Client: What is the starting design, and how does it sit on its target?

The target, a putative pre-16S rRNA nuclease from Pseudomonadota: MPTRNPQTLPAGRWLALDIGTKRTGMAVSNSARTLATPKGSTDKLQNLDWDALKAEGITAVVIGFPLNMDGTEGPSTDRARSAADWVEKNTGLPTCLTDERLTSHQAEQAFSQQRTQGSRQTRASKKDSVGKIDATAATLILQATLDRLA

The starting binder, a 79-residue minibinder: HELTPEEREERRFLYRLFYITAMRKMRRMARRGYSDDDIRRYLREKAAFMREEGNDMGIGEEDLEAIFREFLEEERAAQ

Predicted complex (target, then binder):
């Protein structure tokens, strides 16, 4: 059952997920859980190689929980809950649903200027480097979570 | 070796992400009484971790020291 308290998660590297309607951004921590960095994105969690992720040291998954600014839930939190339940059932990894209200706002402000129209994805957009830009929110979510634990 | 436009754009995204998250943490460290040396070490470790994970920003020690000086100037101004 997903927790809301990341302090209960096991030691090791953590994977963070930012569940979108089409893409899920990903970030990973170091083993000491002090630093977060982008890892990429995926369109479906089932397409990830979860055995490889575990072999790389992943012990827990932090999932953004996008509450409305008034603290109520909605379709986006429903997707986050469904993702957390899927991860626990299908991979056995524990999950944490973490409030991303301020982190999502930060990401929109910090990177909106860099998403100017005109130039967009090339032939390699879904396979090469595009995943890191999509991973911005997941990275901010994970880094904020780690910073609060320190 | 010359970077593609995509590689330059990726480095700019990674740098902004690094800068924002580093500045936030360094402010928290300063509020908790960490030394300048501890904060510098954190900044270097954060940059090294990004390189290790394939997220190279193309910055070196001079750039990290400049970021740290900007942090100190902001902290003095906030007093």
């Amino acid at each position: 059952m997903p927790t809301r308290n990341p302090q209960t998660l096991p030691a090791g590297r953590w994977l963070a997920l930012d569940i979108g309607t089409k893409r899920t951004g990903m970030a990973v921590s170091n083993s000491a859980r002090t630093l977060a960095t982008p890892k990429g994105s995926t369109d479906k969690l089932q397409n990830l190689d979860w055995d490889a992720l575990k072999a790389e040291g992943i012990t827990a998954v932090v999932i953004g929980f996008p509450l409305n600014m008034d603290g109520t839930e909605g379709p986006s939190t429903d997707r986050a809950r469904s993702a957390a339940d899927w991860v626990e059932k299908n991979t056995g990894l524990p999950t944490c649903l973490t409030d991303e209200r301020l982190t999502s706002h930060q990401a929109e402000q910090a990177f909106s200027q860099q998403r100017t129209q005109g130039s967009r994805q090339t032939r390699a957009s879904k396979k090469d480097s595009v995943g890191k830009i999509d991973a911005t929110a997941a990275t901010l979510i994970l880094q904020a979570t780690l910073d609060r634990l320190a | 070796h010359e970077l593609t436009p995509e590689e330059r754009e990726e480095r700019r995204f990674l740098y902004r992400l690094f800068y924002i998250t580093a500045m936030r943490k360094m402010r928290r460290m300063a509020r908790r009484g960490y030394s300048d040396d501890d904060i510098r070490r954190y900044l270097r470790e954060k940059a090294a971790f990004m390189r290790e994970e394939g997220n190279d920003m193309g910055i070196g020690e001079e750039d990290l020291e400049a970021i740290f000086r900007e942090f100190l100037e902001e902290e003095r101004a906030a007093q």

Consultant: Its first helix lays Phe13, Leu17 and Ile20 against the target's Phe111, with Leu17 also reaching target Pro38 and Leu140. The second helix covers target Leu35 to Thr37, and the following loop hydrogen-bonds to target Thr37 and Lys132. All structures and binding outcomes here are computed, and none has been measured.

Client: The first round is p.Arg16Lys. The binder's arginine rests against target Phe111 and Gln114. What happens?

Consultant: It ranks about the same, so the start remains the running best. Lysine keeps Phe111 and hydrogen-bonds to the backbone of target Ala110. Either long, positive side chain seems to serve.

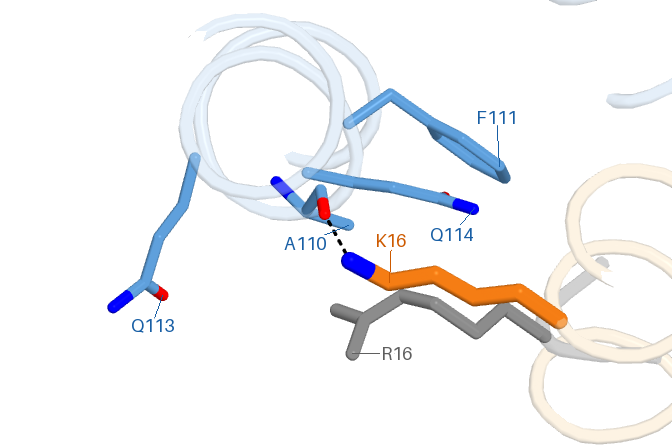
The p.Arg16Lys edit near target Ala110, Phe111 and Gln114, with the old side chain gray, the new one orange and target residues blue. Each close-up shows one of several predicted models, with close polar atoms joined by dashes; the text counts only contacts that most of the models share.

Client: What about p.Glu53Phe? This second-helix glutamate forms a salt bridge with target Arg13 and touches target Thr37.

Consultant: Predicted affinity is far lower, and the edit is dropped. The ring lies against target Val28 and Thr37, probably too little compensation for leaving Arg13 without a partner.

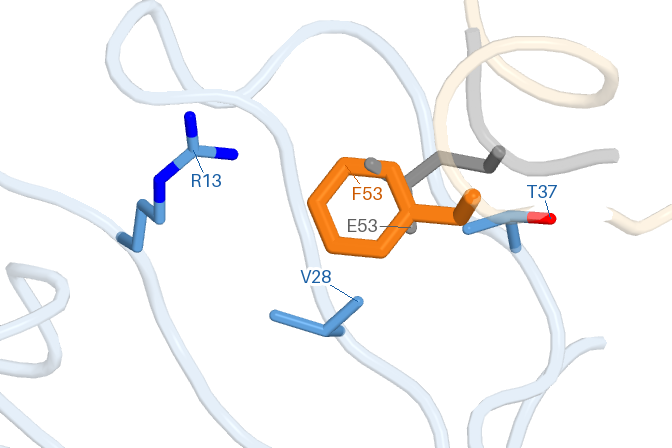
The p.Glu53Phe edit with target Arg13, Val28 and Thr37.

Client: And p.Phe49Ile? The binder's ring spans target Ser29, Asn30 and Leu35 to Thr37.

Consultant: The predicted effect is strongly negative, so Phe49 stays. No reliable binding arrangement emerges. A shorter, branched side chain presumably cannot cover the same surface as a flat ring.

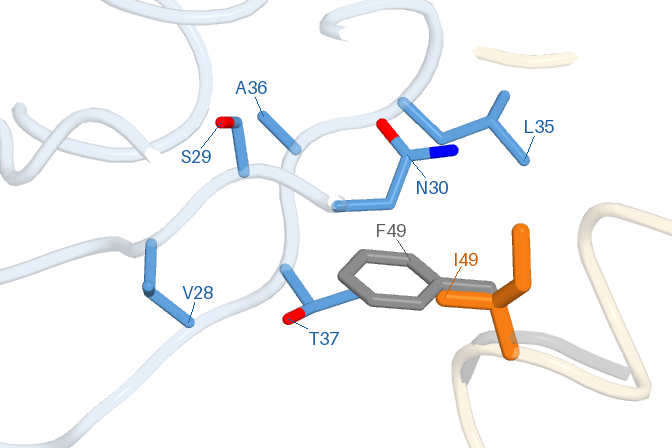
The p.Phe49Ile edit with target Ser29, Asn30, Leu35 and Thr37.

Client: How does p.Glu53Trp fare, again replacing the partner of target Arg13?

Consultant: It ranks level with the running best and is not adopted. Tryptophan lies against target Arg13, Val28, Thr37 and Lys39. Unlike phenylalanine, it reaches those positive side chains, which may make up for the salt bridge.

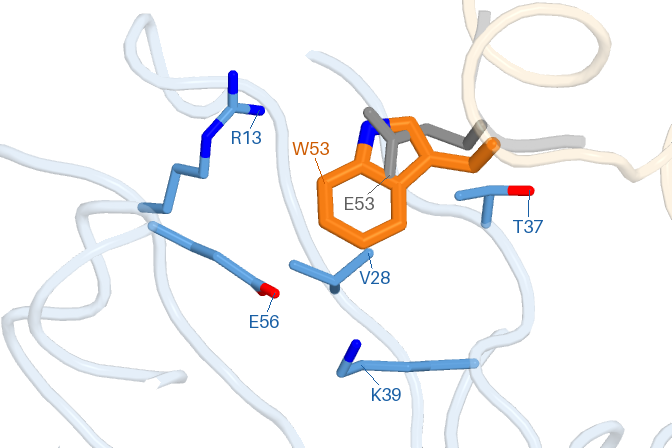
The p.Glu53Trp edit with target Arg13, Val28, Thr37 and Lys39.

Client: Next is p.Ile20Val + p.Thr21Gln, in the first helix. Isoleucine touches target Ala110 and Phe111, and threonine touches target Gln143.

Consultant: The pair ranks higher and becomes the running best. Val20 keeps only Ala110, while Gln21 reaches target Leu140 as well as Gln143. The binder's Arg24, Arg32 and Lys46 lose hydrogen bonds. Glutamine's length may improve the fit, but neither edit can be credited separately.

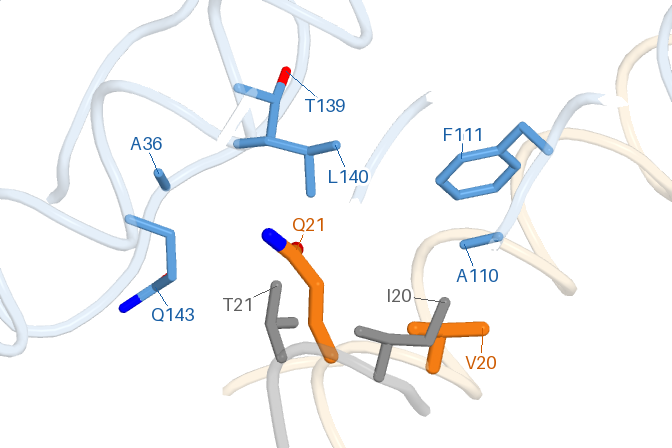
The p.Ile20Val + p.Thr21Gln edits with target Ala110, Phe111, Leu140 and Gln143.

Client: What does p.Glu53Lys do? The glutamate still pairs with target Arg13, and now touches target Val28 as well as Thr37.

Consultant: It ranks far lower and is discarded, with no dependable pose. The likely cause is repulsion between lysine and Arg13.

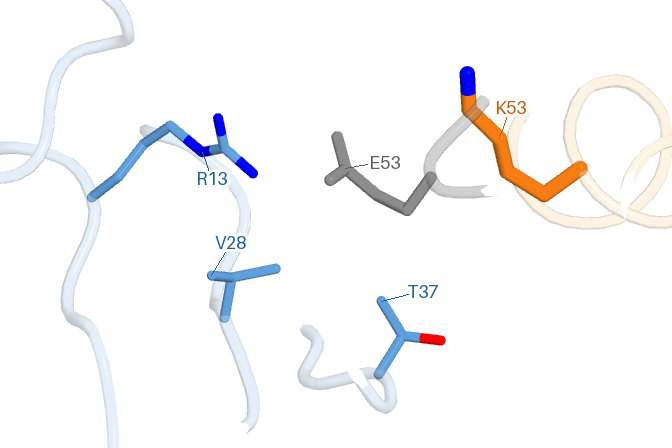
The p.Glu53Lys variant laid onto the earlier design's pose, with target Arg13, Val28 and Thr37.

Client: And p.Met50Trp? This second-helix methionine only grazes target Thr37.

Consultant: Predicted affinity is higher, making this the running best. Tryptophan settles against target Thr37 and Pro38 and hydrogen-bonds to the backbone of target Ala36. Its broad ring probably fills space that methionine leaves open.

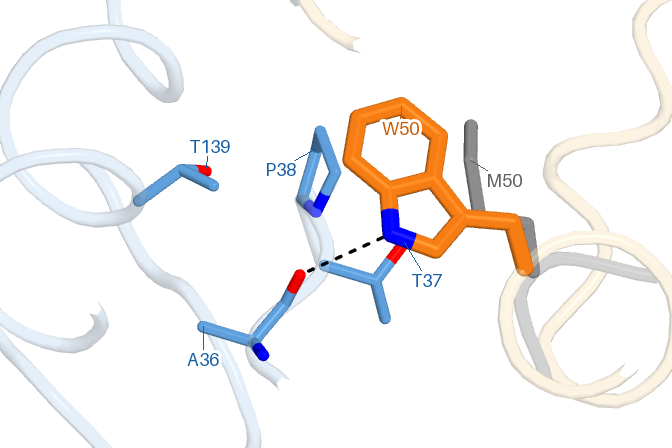
The p.Met50Trp edit with target Ala36, Thr37 and Pro38.

Client: Now p.Glu6Gly, early in the first helix, where the glutamate has no lasting contact with the target.

Consultant: The predicted effect is neutral, and Glu6 stays. Glycine just brushes target Asp128, suggesting that this position lies at the margin of the site.

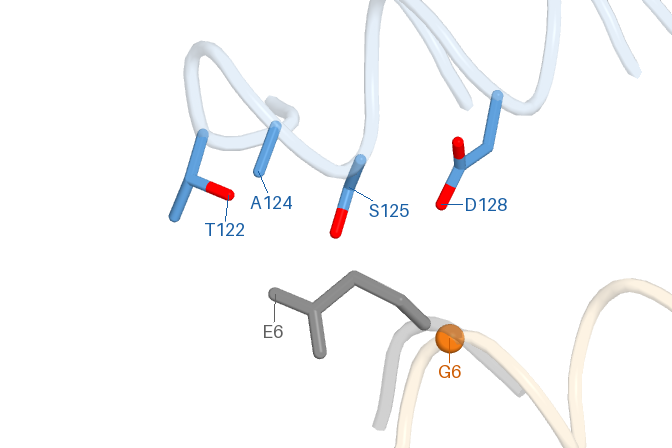
The p.Glu6Gly edit with target Ser125 and Asp128.

Client: What of p.Phe13His? In the running best, the binder's phenylalanine sits against target Lys132 and Ile133.

Consultant: The predicted effect is positive, and His13 is carried forward. Histidine keeps Ile133 and adds a hydrogen bond to target Thr136. A ring with polar nitrogens seems to suit this partly polar spot.

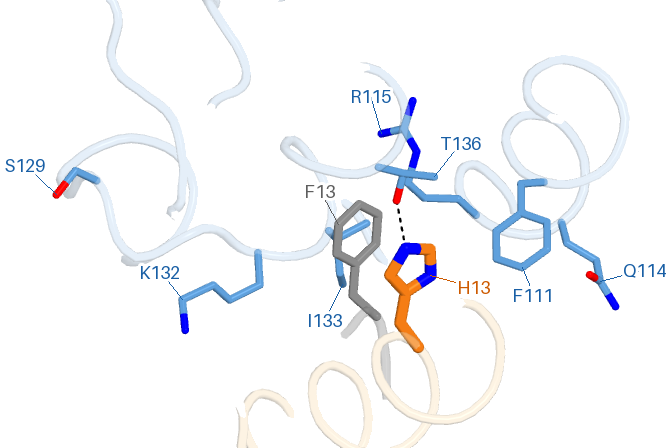
The p.Phe13His edit with target Lys132, Ile133 and Thr136.

Client: And the same swap in the second helix, p.Phe49His, where the ring covers target Ser29, Asn30 and Leu35 to Thr37?

Consultant: This variant ranks far lower and is set aside. Histidine retains Asn30, Leu35 and Thr37 but loses Ser29 and Ala36. It is probably too small and polar for this patch.

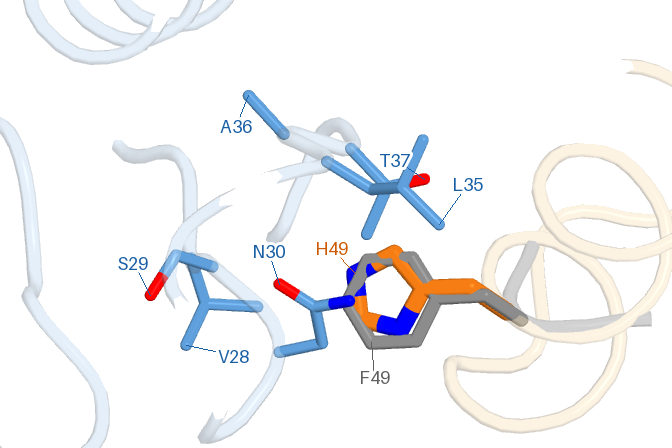
The p.Phe49His edit with target Ser29, Asn30, Leu35, Ala36 and Thr37.

Client: Then p.Glu6Asp + p.Phe49Leu, changing the free glutamate and that same ring?

Consultant: Predicted affinity is much lower, so neither is kept. Asp6 touches target Ser125 and Val130, and Leu49 holds the ring's contacts except Ser29. The other results at position 49 make leucine the likelier cause, though it is not isolated.

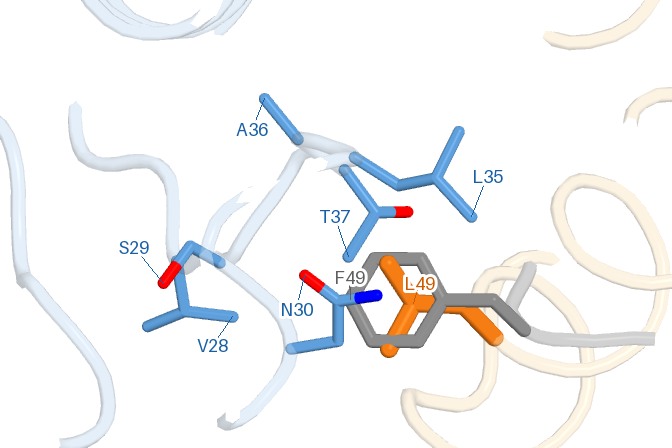
The p.Phe49Leu edit with target Ser29, Asn30, Leu35 and Thr37.

Client: How about p.Glu6Phe, replacing the glutamate that has no steady target partner?

Consultant: The ranking hardly moves, and the running best stands. The ring meets target Asp128, but an acidic side chain probably offers it little.

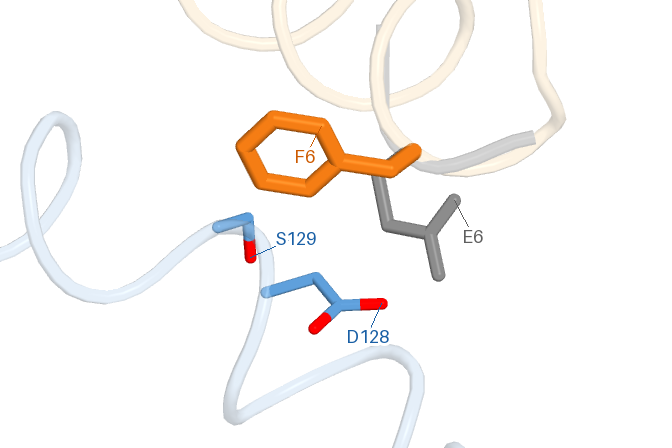
The p.Glu6Phe edit with target Asp128 and Ser129, the old binder laid onto the new pose.

Client: Consider p.Leu14Pro + p.Glu45Asp. The first-helix leucine touches target Pro38 and Lys132, while the second-helix glutamate skims target Leu35.

Consultant: Together they rank lower and are dropped. Pro14 loses Pro38 and scarcely reaches Lys132, while Asp45 still skims Leu35. The binder's Trp50 also loses a hydrogen bond it has been making to target Thr37. Proline may distort the helix, although the two edits are not separated.

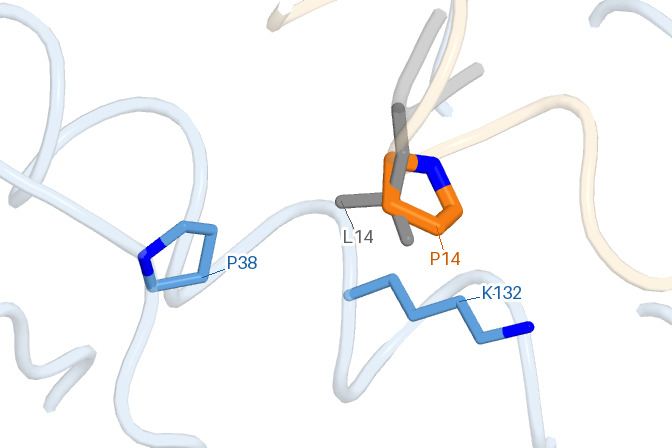
The p.Leu14Pro edit with target Pro38 and Lys132.

Client: And p.Glu6Asp + p.Glu53Arg? The first glutamate is free, and the second bridges to target Arg13 and touches target Thr37.

Consultant: The predicted effect is strongly negative, and both are left behind. No trustworthy pose is found. As with lysine, a positive charge facing Arg13 is the probable cause, though Asp6 could contribute.

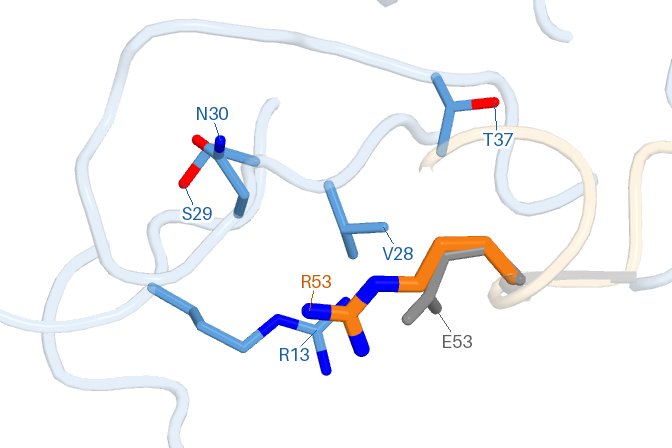
The p.Glu53Arg edit laid onto the earlier design's pose, with target Arg13, Val28 and Thr37.

Client: What about p.Leu14Ile + p.Phe49Trp? Leucine contacts target Pro38 and Lys132, and phenylalanine covers target Ser29, Asn30 and Leu35 to Thr37.

Consultant: Predicted affinity is lower, so the running best holds. Trp49 covers the same residues, but Ile14 loses Pro38, and the binder's Trp50 loses its bond to target Thr37. Branching at position 14 or crowding at 49 could be responsible.

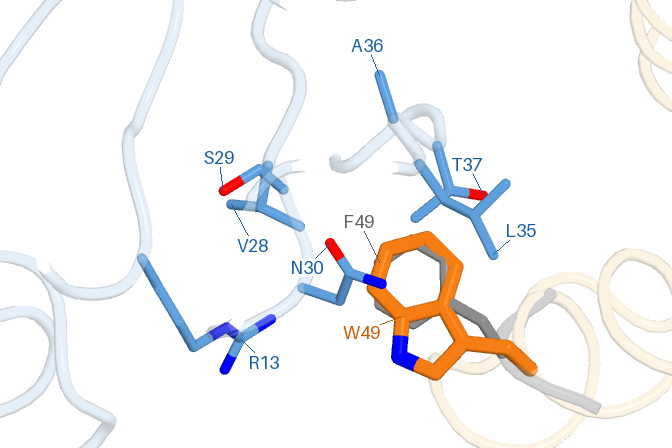
The p.Phe49Trp edit with target Ser29, Asn30, Leu35 and Thr37.

Client: Now p.Arg24Met, where the first-helix arginine makes only glancing contact with target Ala107.

Consultant: Predicted affinity is essentially unchanged, and Arg24 stays. Methionine finds no steady partner, so the position seems to contribute little.

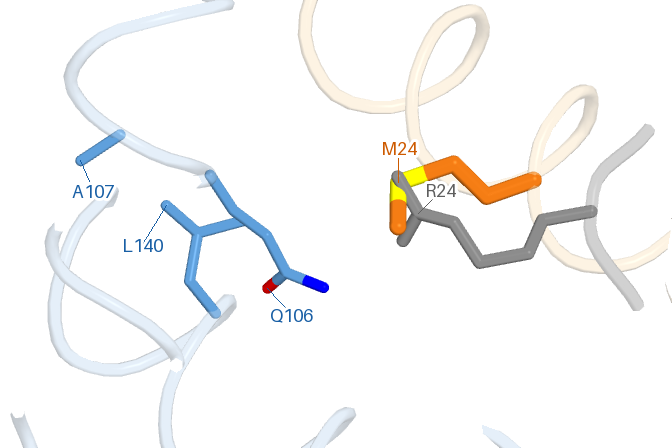
The p.Arg24Met edit with target Gln106, Ala107 and Leu140.

Client: Then p.Gln21Thr + p.Trp50Met restores two starting residues. Glutamine touches target Leu140 and Gln143. Tryptophan lies on target Thr37 and Pro38, hydrogen-bonding to Thr37 and the backbone of target Ala36.

Consultant: The reversal ranks lower and is not kept. Thr21 loses Leu140, and Met50 keeps the packing without the hydrogen bonds. The binder's Arg28 also loses a salt bridge to target Asp147. This fits the earlier gain from Trp50, but leaves glutamine's share uncertain.

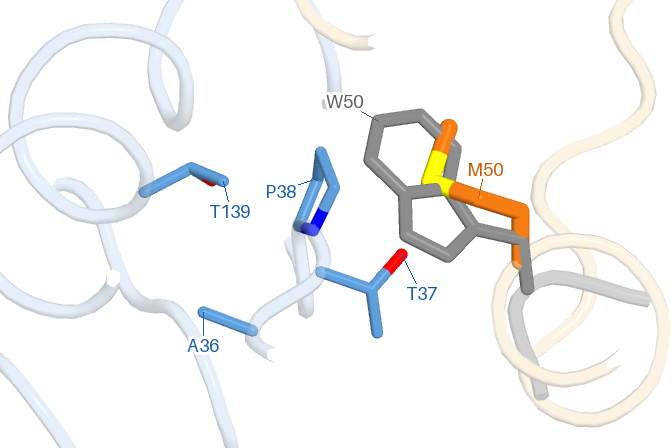
The p.Trp50Met edit with target Ala36, Thr37 and Pro38.

Client: And p.Trp50Tyr, replacing the ring that bonds to target Ala36 and Thr37 and covers target Pro38?

Consultant: There is no clear predicted effect, so Trp50 remains. Tyrosine lies on Thr37 and Pro38 without either hydrogen bond. That suggests a broad aromatic ring matters more here than the bonds do.

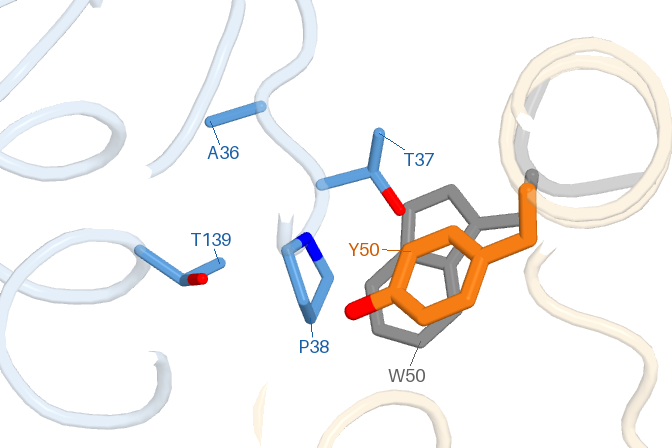
The p.Trp50Tyr edit with target Ala36, Thr37 and Pro38.

Client: What comes of p.Glu6Pro + p.Arg16Lys? The glutamate is free, and the arginine rests on target Phe111 and hydrogen-bonds to target Gln114.

Consultant: The pair ranks about the same and is not adopted. Pro6 stays clear of the target, while Lys16 packs against Phe111 and Gln114 and bonds to their backbone. Lysine again appears to stand in for arginine.

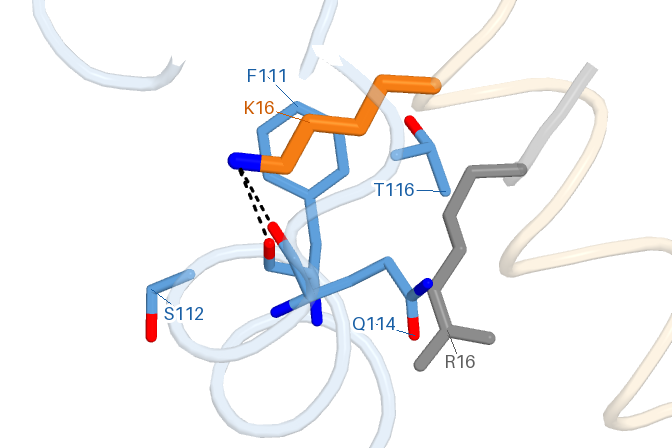
The p.Arg16Lys edit with target Phe111 and Gln114.

Client: Which design is best overall?

Consultant: The one carrying p.Phe13His + p.Ile20Val + p.Thr21Gln + p.Met50Trp. It ranks far higher than the start, and its interface is predicted with confidence.

Its sequence: HELTPEEREERRHLYRLFYVQAMRKMRRMARRGYSDDDIRRYLREKAAFWREEGNDMGIGEEDLEAIFREFLEEERAAQ

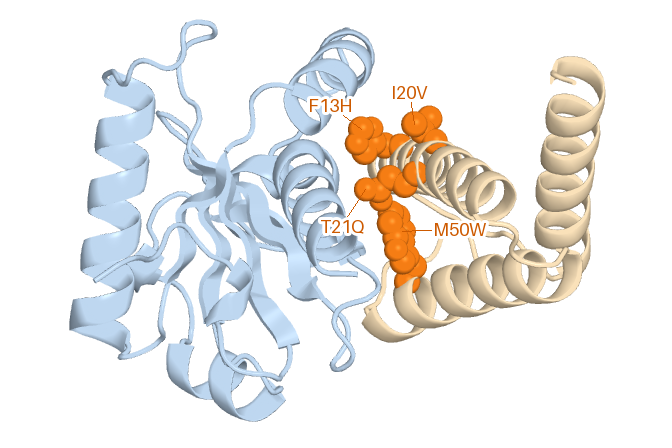
The whole final complex, with the target pale blue, the binder pale orange and side chains that differ from the start as orange spheres.

Client: So what does this target want from a binder?

Consultant: On the second helix, the predictions favor phenylalanine at 49, over the target's Leu35 patch, and tryptophan or tyrosine at 50, against target Thr37 and Pro38. Position 53 needs a partner for target Arg13, either glutamate or tryptophan.

On the first helix, they favor histidine at 13, bonding to target Thr136, and valine at 20 together with glutamine at 21, which reaches target Leu140. Leucine at 14 looks worth keeping, though it only changes alongside other edits. Binder Leu17, against target Phe111 and Leu140, and Asn55, bonding to target Thr37 and Lys132, are central in the model but never varied. Position 16 accepts arginine or lysine, and 6 and 24 appear tolerant.

The predictions argue against smaller side chains at 49, a positive charge or phenylalanine at 53, and probably proline at 14, within the binding helix.